# Antibody Fv variants against an Alicyclobacillus peptidase A2 domain

An aspartate in the signature motif of aspartic peptidases is the landmark of this site on the target, a peptidase A2 domain-containing protein from Alicyclobacillus. The binder is an antibody Fv, made of heavy-chain and light-chain variable domains.

Target sequence: MSMAIYRGAIQNDTFYFAPLINGTRVHRMILDTGAFELTFTQKVANQLGLPNLGPIQVGGVGGTAQAYRSECEIEINGNRFPKTPCIVDPSFTEGSGLFGLRFFLENKIMLQLDPVKQTLTVSRA

Starting Fv: VH: EVQLVQSGAEVKKPGSSVKVSCKASGYSFIYSSEHWVRQAPGQGLEWIGEIIPVVNLIKYNQKFKDRATLTVDKSTSTAYMELSSLRSEDTAVYYCARNDLRGRYYGMVVWGQGTLVTVSS VL: DIQMTQSPSSVSASVGDRVTITCKASQSVSRYRAWYQQKPGKSPKLLIYKAGNLASGVPSRFSDSGSGTDFTLTISSLQPEDFATYFCQQSSLLSWTFGGGTKVEIK

Folding the sequences together gives this model.
């Protein structure tokens, strides 16, 4: 059964949507089904007041981007998910961040993407 | 050690359907994405689609969306690709391939051996 | 859909040669690209993923360089086992697209 429908936009084969995070509608989050972690740009992290909970090294060939772990609260149709783990990556500048699959997997949330309607439906397993 | 073992070669008539299986062994199927790719004789690789069982998400190449069906049987760790309304140009080797969602590969890490599907009258 | 143009379609080379294979994408794929090697009668094998990451067991003579729209696979010193067909690939939310392939042949 559906928990919510996000009406987003598809641009260049990328789905942008606006989840509610720390009470703020965060526009242009990128659904990335090839990523695990929820990741934010530094700019958005500052806007959301995300704490620095310690460094983490995020990979590139031969180099590292200095990133840090953080946490946030995600809300879906009144259902609150506090202390959701995420990453802040200062080297990442695309949209507001990447919404990876960890949150959905850990909370048993199913996805249905409709590229014609440009919607993402989230539902309980 | 992860292996993908596909069903055997098939000979089909135009207008019929084929269902190719891909059994994963030695690994949990839930944290994987399964891709299907085909290769016509002497040609390059063509992506058919992807299924991500953990979030029940299925993606299709638009070319195949009306004829292809991707499914998974979690109890047998087996993925299936069904292609309907077969034509002679569907003659190809069909591969399953997988990506580990936790590995952040953005690539197809493990490949099945391929299944030759021949469509002829 | 992102179009992937791979060149050349074939190259004739000797052991020890530096070989370059180029892909051009119709829009930036950023670092979400991969390279595969395929030998006759075999399944493709992942060489490079997420731009510059070598897959397990792939020797360091293979590398990726370039931008999100124009990127290159380099084999710094061709070995006998490197004669194969190579494919670039992009991944996006909606689709995965392969280049047309490059056959590397012994001169």
């Amino acid at each position: 059964m559906s928990m919510a429908i996000y009406r987003g936009a598809i641009q260049n084969d990328t789905f942008y949507f606006a989840p509610l995070i720390n009470g703020t509608r965060v526009h242009r989050m990128i659904l990335d089904t090839g990523a695990f972690e929820l990741t934010f740009t530094q700019k958005v992290a500052n806007q959301l007041g995300l704490p620095n909970l310690g460094p983490i090294q995020v990979g590139g060939v031969g180099g590292t981007a200095q990133a840090y772990r953080s946490e946030c609260e995600i809300e879906i149709n009144g259902n609150r998910f506090p202390k959701t783990p995420c990453i802040v990556d200062p080297s990442f500048t695309e949209g507001s961040g990447l919404f990876g699959l960890r949150f959905f997997l850990e909370n048993k949330i199913m996805l249905q993407l409709d590229p014609v309607k440009q919607t993402l439906t989230v539902s309980r397993a | 050690e992860v292996q993908l073992v596909q069903s055997g070669a098939e000979v089909k008539k135009p207008g019929s359907s084929v269902k190719v299986s891909c059994k994963a062994s030695g690994y949990s199927f839930i944290y994987s994405s399964e891709h299907w790719v085909r290769q016509a004789p002497g040609q390059g690789l063509e992506w058919i689609g992807e299924i991500i069982p953990v979030v029940n998400l299925i993606k299709y190449n638009q070319k195949f969306k009306d004829r292809a069906t991707l499914t998974v049987d979690k109890s047998t760790s087996t993925a299936y690709m069904e292609l309907s309304s077969l034509r002679s140009e569907d003659t190809a080797v069909y591969y399953c391939a997988r990506n580990d969602l936790r590995g952040r590969y953005y690539g197809m890490v493990v490949w099945g051996q391929g299944t030759l599907v021949t469509v002829s009258s | 859909d992102i179009q992937m143009t791979q060149s050349p379609s074939s190259v004739s080379a000797s052991v020890g040669d530096r070989v370059t294979i180029t892909c051009k994408a119709s829009q930036s794929v950023s670092r979400y690209r991969a390279w595969y090697q395929q030998k006759p009668g075999k399944s493709p094998k992942l060489l490079i993923y997420k731009a510059g990451n070598l897959a397990s067991g792939v020797p360091s003579r293979f590398s990726d360089s370039g931008s999100g729209t124009d990127f290159t696979l380099t084999i710094s010193s061709l070995q006998p086992e490197d004669f194969a067909t190579y494919f670039c690939q992009q991944s996006s939310l909606l689709s995965w697209t392969f280049g047309g392939g490059t056959k590397v042949e012994i001169k």

Nothing here is measured at the bench; all structures and effects on binding are computed. Residues are numbered sequentially along each chain, not by an antibody scheme. The landmark aspartate is target D32, which heavy-chain CDR-H3 contacts in the starting complex. Each design is compared with its parent, the best sequence up to that point.

## 1. Light-chain L94Q

The Fv with light-chain L94Q is predicted to bind far less avidly than the parent. In CDR-L3, the leucine rests against target I10, D13 and P115, whereas the glutamine variant cannot be placed reliably on the target. A polar amide probably suits the nonpolar isoleucine and proline poorly. Leucine stays.

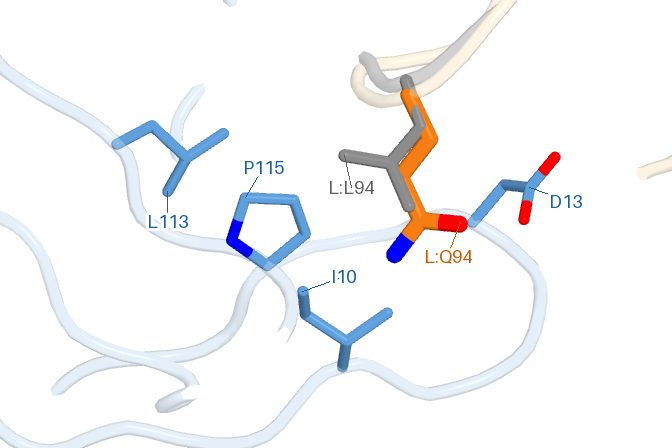
Light-chain L94Q laid onto the parent's pose, with the old side chain in gray, the new one in orange, and target I10, D13, L113 and P115 in blue. Only one of the repeated predictions is pictured each time, with dashes for its possible hydrogen bonds; only those that persist from model to model count as bonds in the text.

## 2. Heavy-chain Y106S

If the Fv acquires heavy-chain Y106S, the complex is expected to be less stable. This CDR-H3 tyrosine lies against target D32 and G34, hydrogen bonding to D32 and to the G34 backbone. Serine makes no lasting contact, presumably because it is too short. Heavy-chain Y105 picks up a contact with target G34, apparently without making up the loss, and the parent is retained.

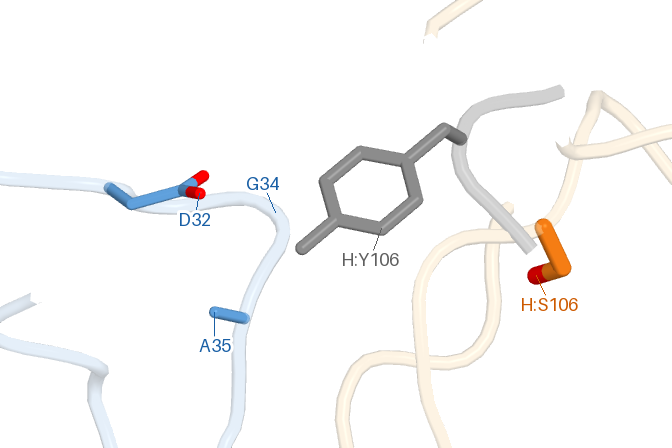
Heavy-chain Y106S beside target D32, G34 and A35.

## 3. Heavy-chain L57A

Heavy-chain L57A makes the Fv a much worse binder in the prediction. The CDR-H2 leucine sits against target T33, L111 and Q112, and with alanine no dependable binding pose emerges. A methyl group likely leaves too much of this surface uncovered, so the parent stands.

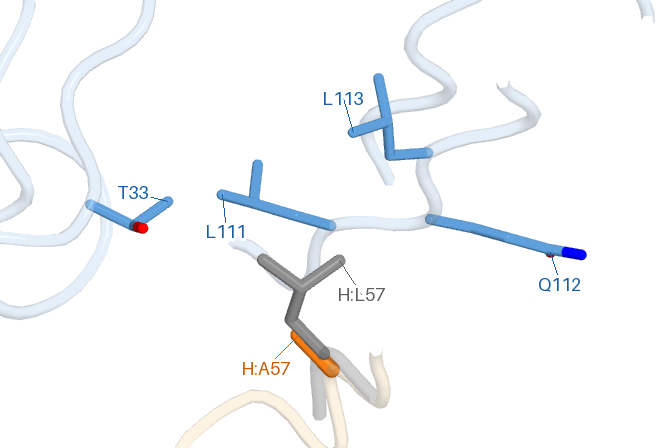
Heavy-chain L57A laid onto the parent's pose, with target T33, L111, Q112 and L113.

## 4. Light-chain A51G

Modelling light-chain A51G suggests better binding to the target. Neither alanine nor glycine at this CDR-L2 position holds a steady contact in this comparison, so the contacts do not explain the gain. Glycine allows backbone angles that are strained for alanine and may let the loop relax. The mutation is carried forward.

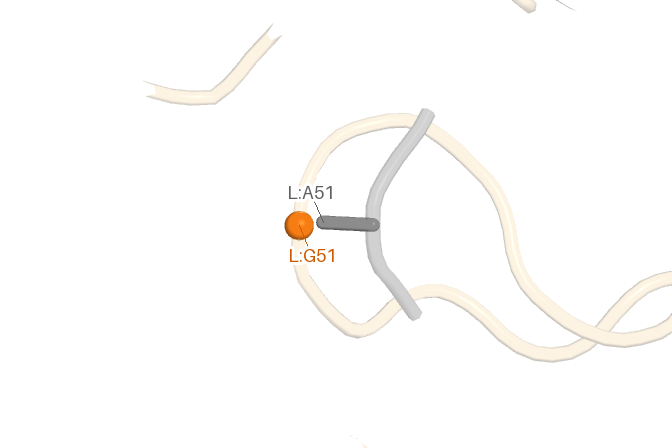
Light-chain A51G, with no target residue near enough to be drawn.

## 5. Heavy-chain Y106K

Incorporating heavy-chain Y106K is predicted to leave affinity about the same. Lysine gives up the tyrosine's hydrogen bond and packing with target D32 but still lies against G34. Set beside the serine result, this suggests that reach matters more than that particular bond, although a positive charge near the aspartate may also compensate. The parent keeps tyrosine.

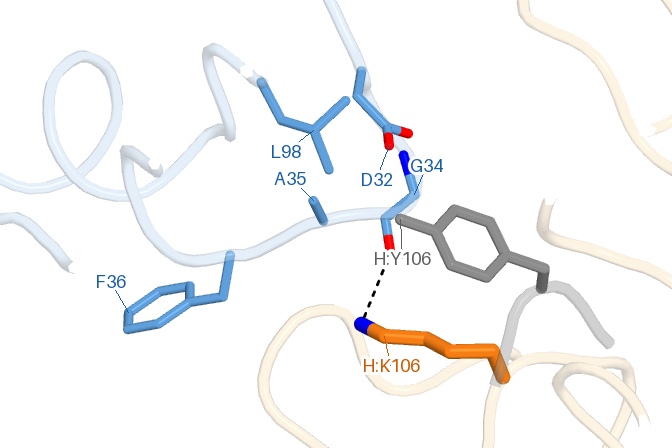
Heavy-chain Y106K among target D32, G34, A35, F36 and L98.

## 6. Heavy-chain R104E

With heavy-chain R104E, the Fv is predicted to be a far better binder than the parent. The CDR-H3 arginine only grazes target G34 and E37. Glutamate settles against target A35 and F36 and hydrogen bonds to the backbone of F36 and E37. A carboxylate can accept bonds from backbone NH groups, which arginine's side chain cannot, and this plausibly accounts for the gain. The parent now carries light-chain A51G + heavy-chain R104E.

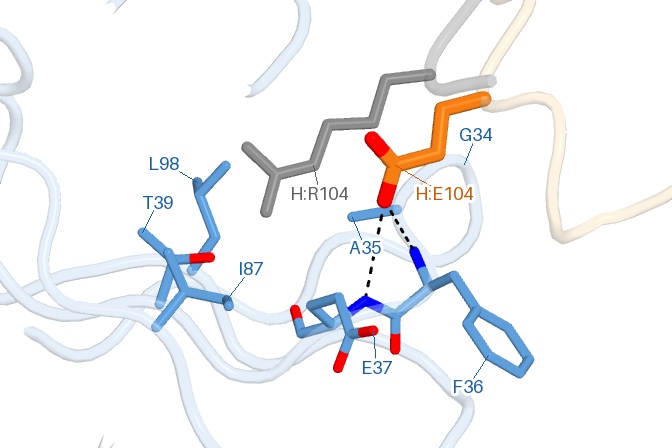
Heavy-chain R104E with nearby target residues, including G34, A35, F36 and E37.

## 7. Light-chain Q27E

The Fv with light-chain Q27E is expected to bind about as avidly as the parent. In CDR-L1, glutamine contacts target N12 and hydrogen bonds to its backbone, while glutamate only brushes it. Elsewhere, light-chain R31 gains a salt bridge to target E94, and light-chain L93 loses contact with target L31. These changes may offset one another, and the mutation is not kept.

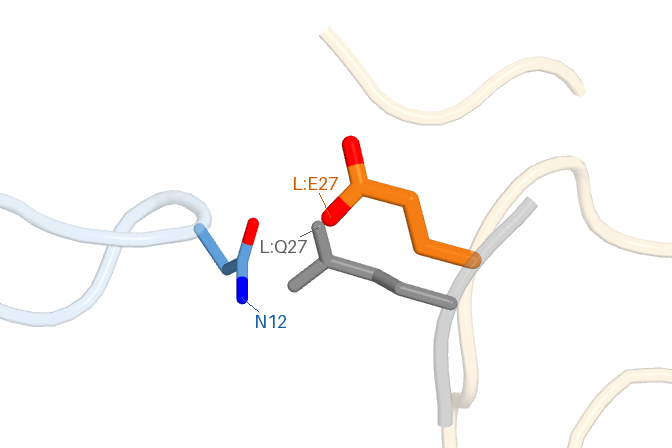
Light-chain Q27E next to target N12.

## 8. Heavy-chain Y106S

When the current parent acquires heavy-chain Y106S, the computed complex is again less stable. Serine loses the hold on target D32 and scarcely reaches G34. Heavy-chain E104 also loses its packing against target A35 and F36 and its bond to the F36 backbone. The tyrosine, which is retained, thus seems to help position the neighbouring part of CDR-H3.

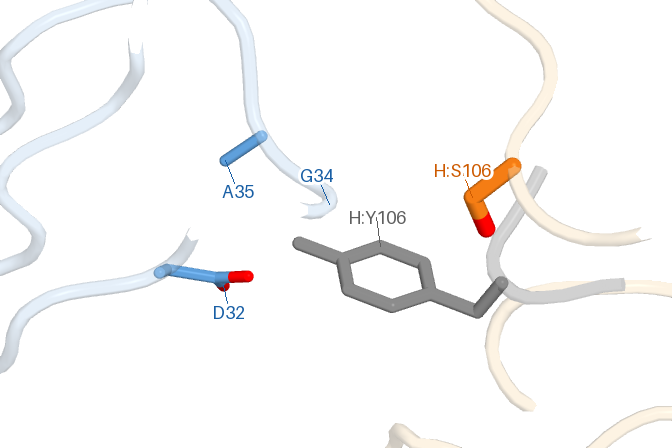
Heavy-chain Y106S with target D32, G34 and A35.

## 9. Heavy-chain N56W

Heavy-chain N56W makes little difference to predicted binding. Asparagine and tryptophan at this CDR-H2 position both lean on target M110, so the large ring finds no additional partner. Light-chain L93 and L94 lose contacts with target L31 and D13, respectively. Extra bulk appears to bring no net benefit, and asparagine stays.

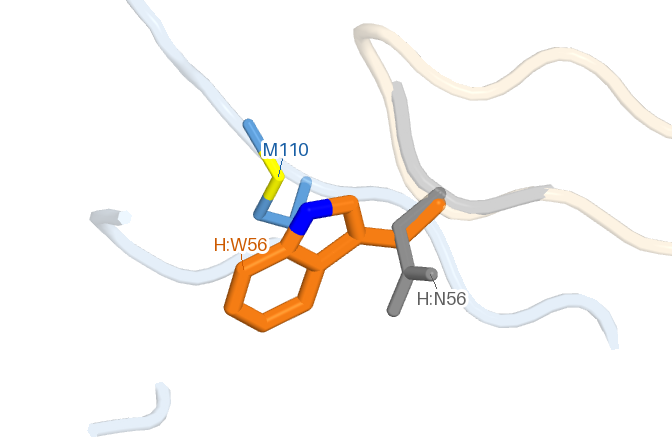
Heavy-chain N56W next to target M110.

## 10. Light-chain L94D

Modelling light-chain L94D points to far poorer binding. The parent's leucine touches target D13 and P115, but the aspartate variant yields no trustworthy pose. It would probably place a negative charge beside target D13. Since neutral glutamine fares badly too, loss of the hydrophobic side chain is the simpler shared explanation. Leucine is retained.

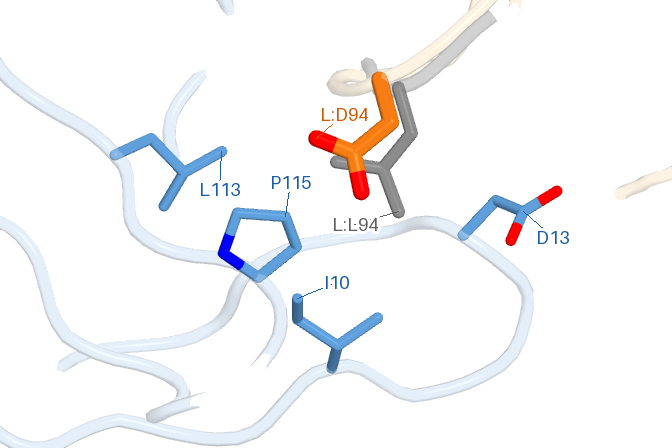
Light-chain L94D with target I10, D13, L113 and P115.

## 11. Light-chain N53L

Introducing light-chain N53L is not expected to alter affinity appreciably. The CDR-L2 asparagine skims target G60 and G63, and leucine skims only G60; these glycines offer no side chain to pack against. Heavy-chain Y106 gains a bond to the target A35 backbone. Meanwhile, light-chain G51 loses a backbone bond that the current parent makes with target G62, and light-chain Y32 and L94 lose contact with target D32 and D13, respectively. The parent is unchanged.

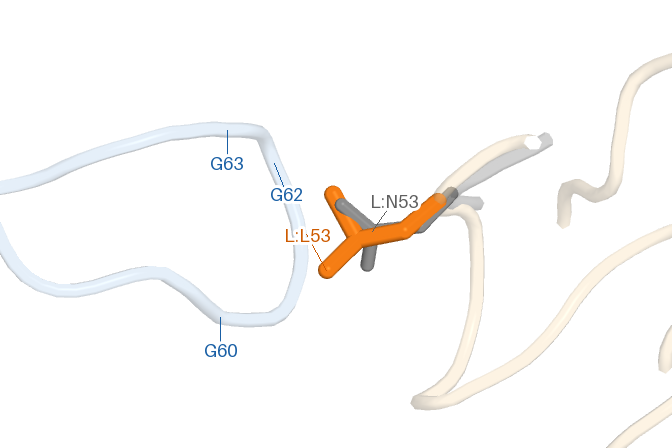
Light-chain N53L near target G60, G62 and G63.

## 12. Light-chain S30R

With light-chain S30R, predicted binding is on par with the parent. Serine in CDR-L1 makes only glancing contact with target V61, whereas arginine forms a salt bridge with target E94. Light-chain D1 is no longer close to the like-charged target D13, but light-chain L93 and L94 lose their respective contacts with target L31 and D13. Those losses, or the cost of stripping water from two charges, may cancel the bridge's benefit. Serine stays.

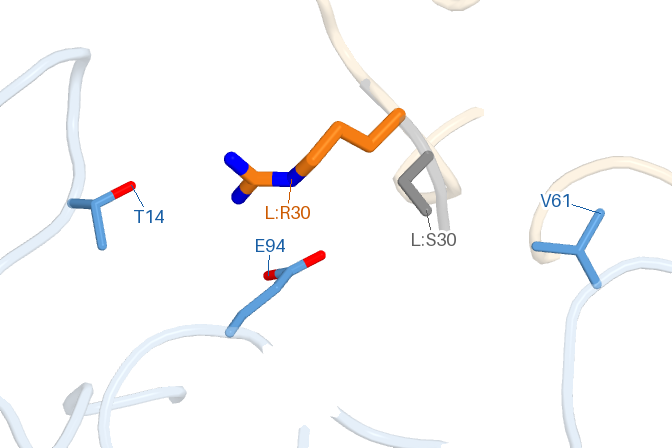
Light-chain S30R with target T14, V61 and E94.

## 13. Heavy-chain R102L

The Fv with heavy-chain R102L is predicted to bind less avidly than the parent. Both side chains lie against target F36 from CDR-H3, so the contacts alone leave the difference unexplained. Arginine's flat, charged end may interact with the aromatic ring in a way that leucine cannot. Arginine is kept.

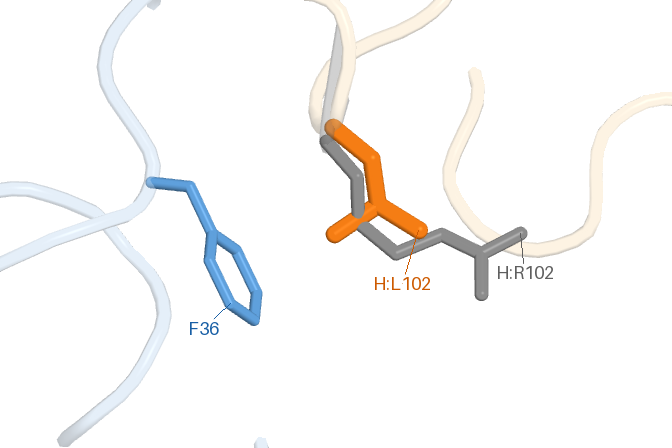
Heavy-chain R102L beside target F36.

## 14. Heavy-chain E104L

If the Fv takes on heavy-chain E104L, the complex is expected to lose stability. Glutamate's packing with target A35 and F36 and its bonds to the F36 and E37 backbone disappear, and leucine finds no steady partner. Light-chain Q27 also loses its bond to target N12. Like arginine, leucine has no side-chain acceptor, which supports the idea that this position needs one. Glutamate remains.

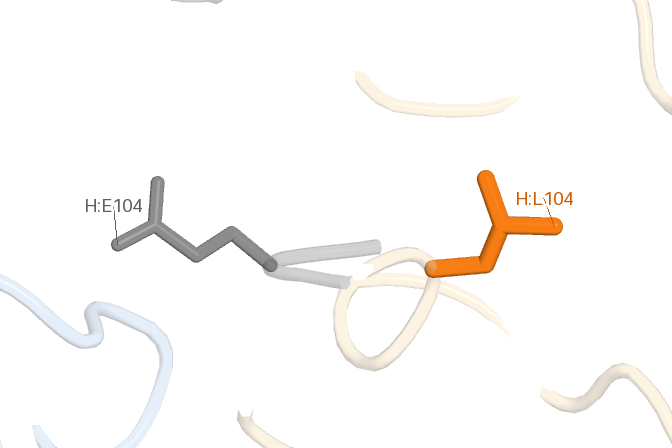
Heavy-chain E104L, with the parent laid onto the new pose and no target residue near enough to be drawn.

## 15. Light-chain Q27Y

Light-chain Q27Y leaves modelled binding much as it is. Tyrosine keeps contact with target N12, extends to D13, and exchanges glutamine's bond to the N12 backbone for one to D13. Together with the glutamate result, this suggests a tolerant position. The mutation is not carried forward.

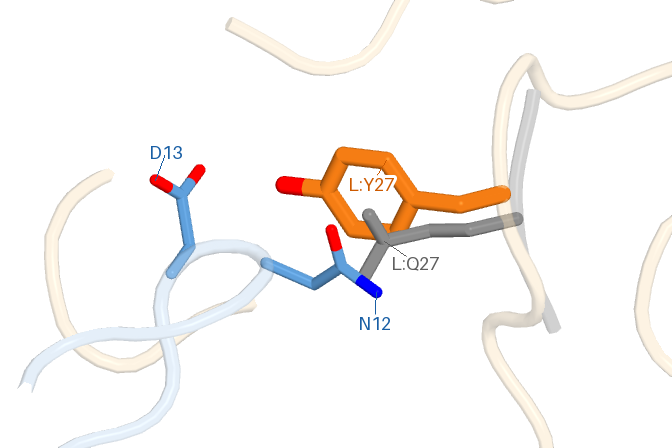
Light-chain Q27Y beside target N12 and D13.

## 16. Heavy-chain V54G

The calculation for heavy-chain V54G suggests better binding. Valine in CDR-H2 presses on target L105, while glycine makes only faint contact with L105, I109 and M110. Elsewhere, heavy-chain Y106 gains a bond to the target A35 backbone, light-chain D1 no longer sits near the like charge of target D13, and light-chain L94 loses its contact with that aspartate. A smaller, more flexible residue may let the Fv seat itself a little differently. The mutation joins the parent.

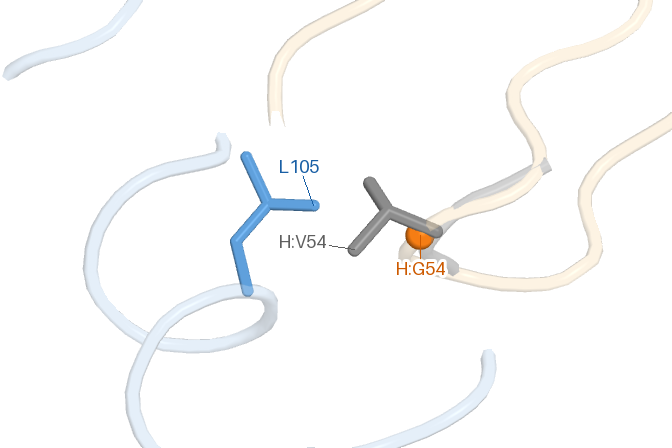
Heavy-chain V54G next to target L105.

## 17. Heavy-chain L57Y

Incorporating heavy-chain L57Y is predicted to have little effect on affinity. Tyrosine keeps the leucine's contact with target T33 but not with L111. Heavy-chain K59 loses its bond to target T33 and heavy-chain L101 parts from target L101, while light-chain L94 regains target D13. Given the alanine result, the position appears to need bulk more than one exact shape. Leucine stays.

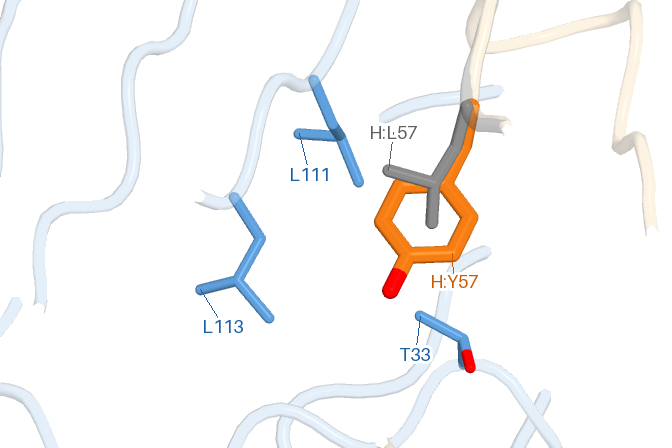
Heavy-chain L57Y with target T33, L111 and L113.

## The resulting Fv and the target's preferences

The best design overall is light-chain A51G + heavy-chain R104E + heavy-chain V54G. It is predicted to bind far better than the starting Fv, and its interface is modelled with confidence.

Final Fv: VH: EVQLVQSGAEVKKPGSSVKVSCKASGYSFIYSSEHWVRQAPGQGLEWIGEIIPGVNLIKYNQKFKDRATLTVDKSTSTAYMELSSLRSEDTAVYYCARNDLRGEYYGMVVWGQGTLVTVSS VL: DIQMTQSPSSVSASVGDRVTITCKASQSVSRYRAWYQQKPGKSPKLLIYKGGNLASGVPSRFSDSGSGTDFTLTISSLQPEDFATYFCQQSSLLSWTFGGGTKVEIK

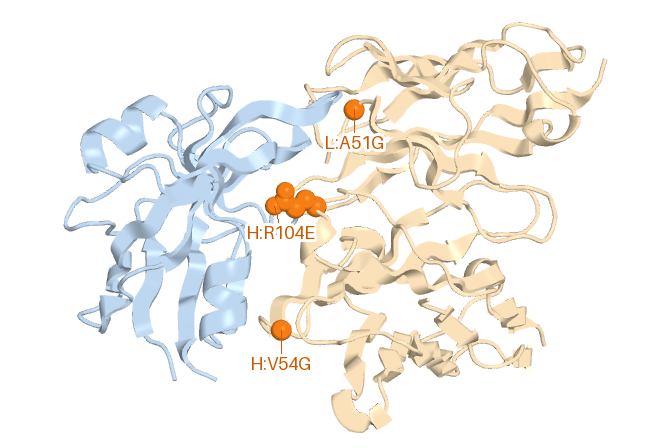
The whole final complex, with the target in pale blue, the Fv in pale orange and the side chains that differ from the start as orange spheres.

Along target D32 to E37, the predictions favor a CDR-H3 with a hydrogen-bond acceptor, glutamate, at heavy-chain position 104, facing the target backbone. Heavy-chain position 106 needs a long side chain, tyrosine or lysine, that reaches target G34, and heavy-chain position 102 does better with arginine than with leucine against target F36.

The predictions also favor leucine at light-chain position 94 against target P115, and a bulky leucine or tyrosine at heavy-chain position 57 against target T33. Light-chain L93 contacts target F15, L31, T33 and L113, and heavy-chain V55 contacts target F104, L105 and L111, although no mutation tests either. Glycine is preferred at heavy-chain position 54 and at light-chain position 51, whose backbone bonds to target G62 in the final model.

The changes tried at light-chain positions 27, 30 and 53 and heavy-chain position 56 do little to predicted binding, even when they add a salt bridge. The models most strongly disfavor a polar or acidic residue at light-chain position 94 and a small one at heavy-chain position 57. In the heavy chain, they also argue against arginine or leucine at 104, serine at 106 and leucine at 102.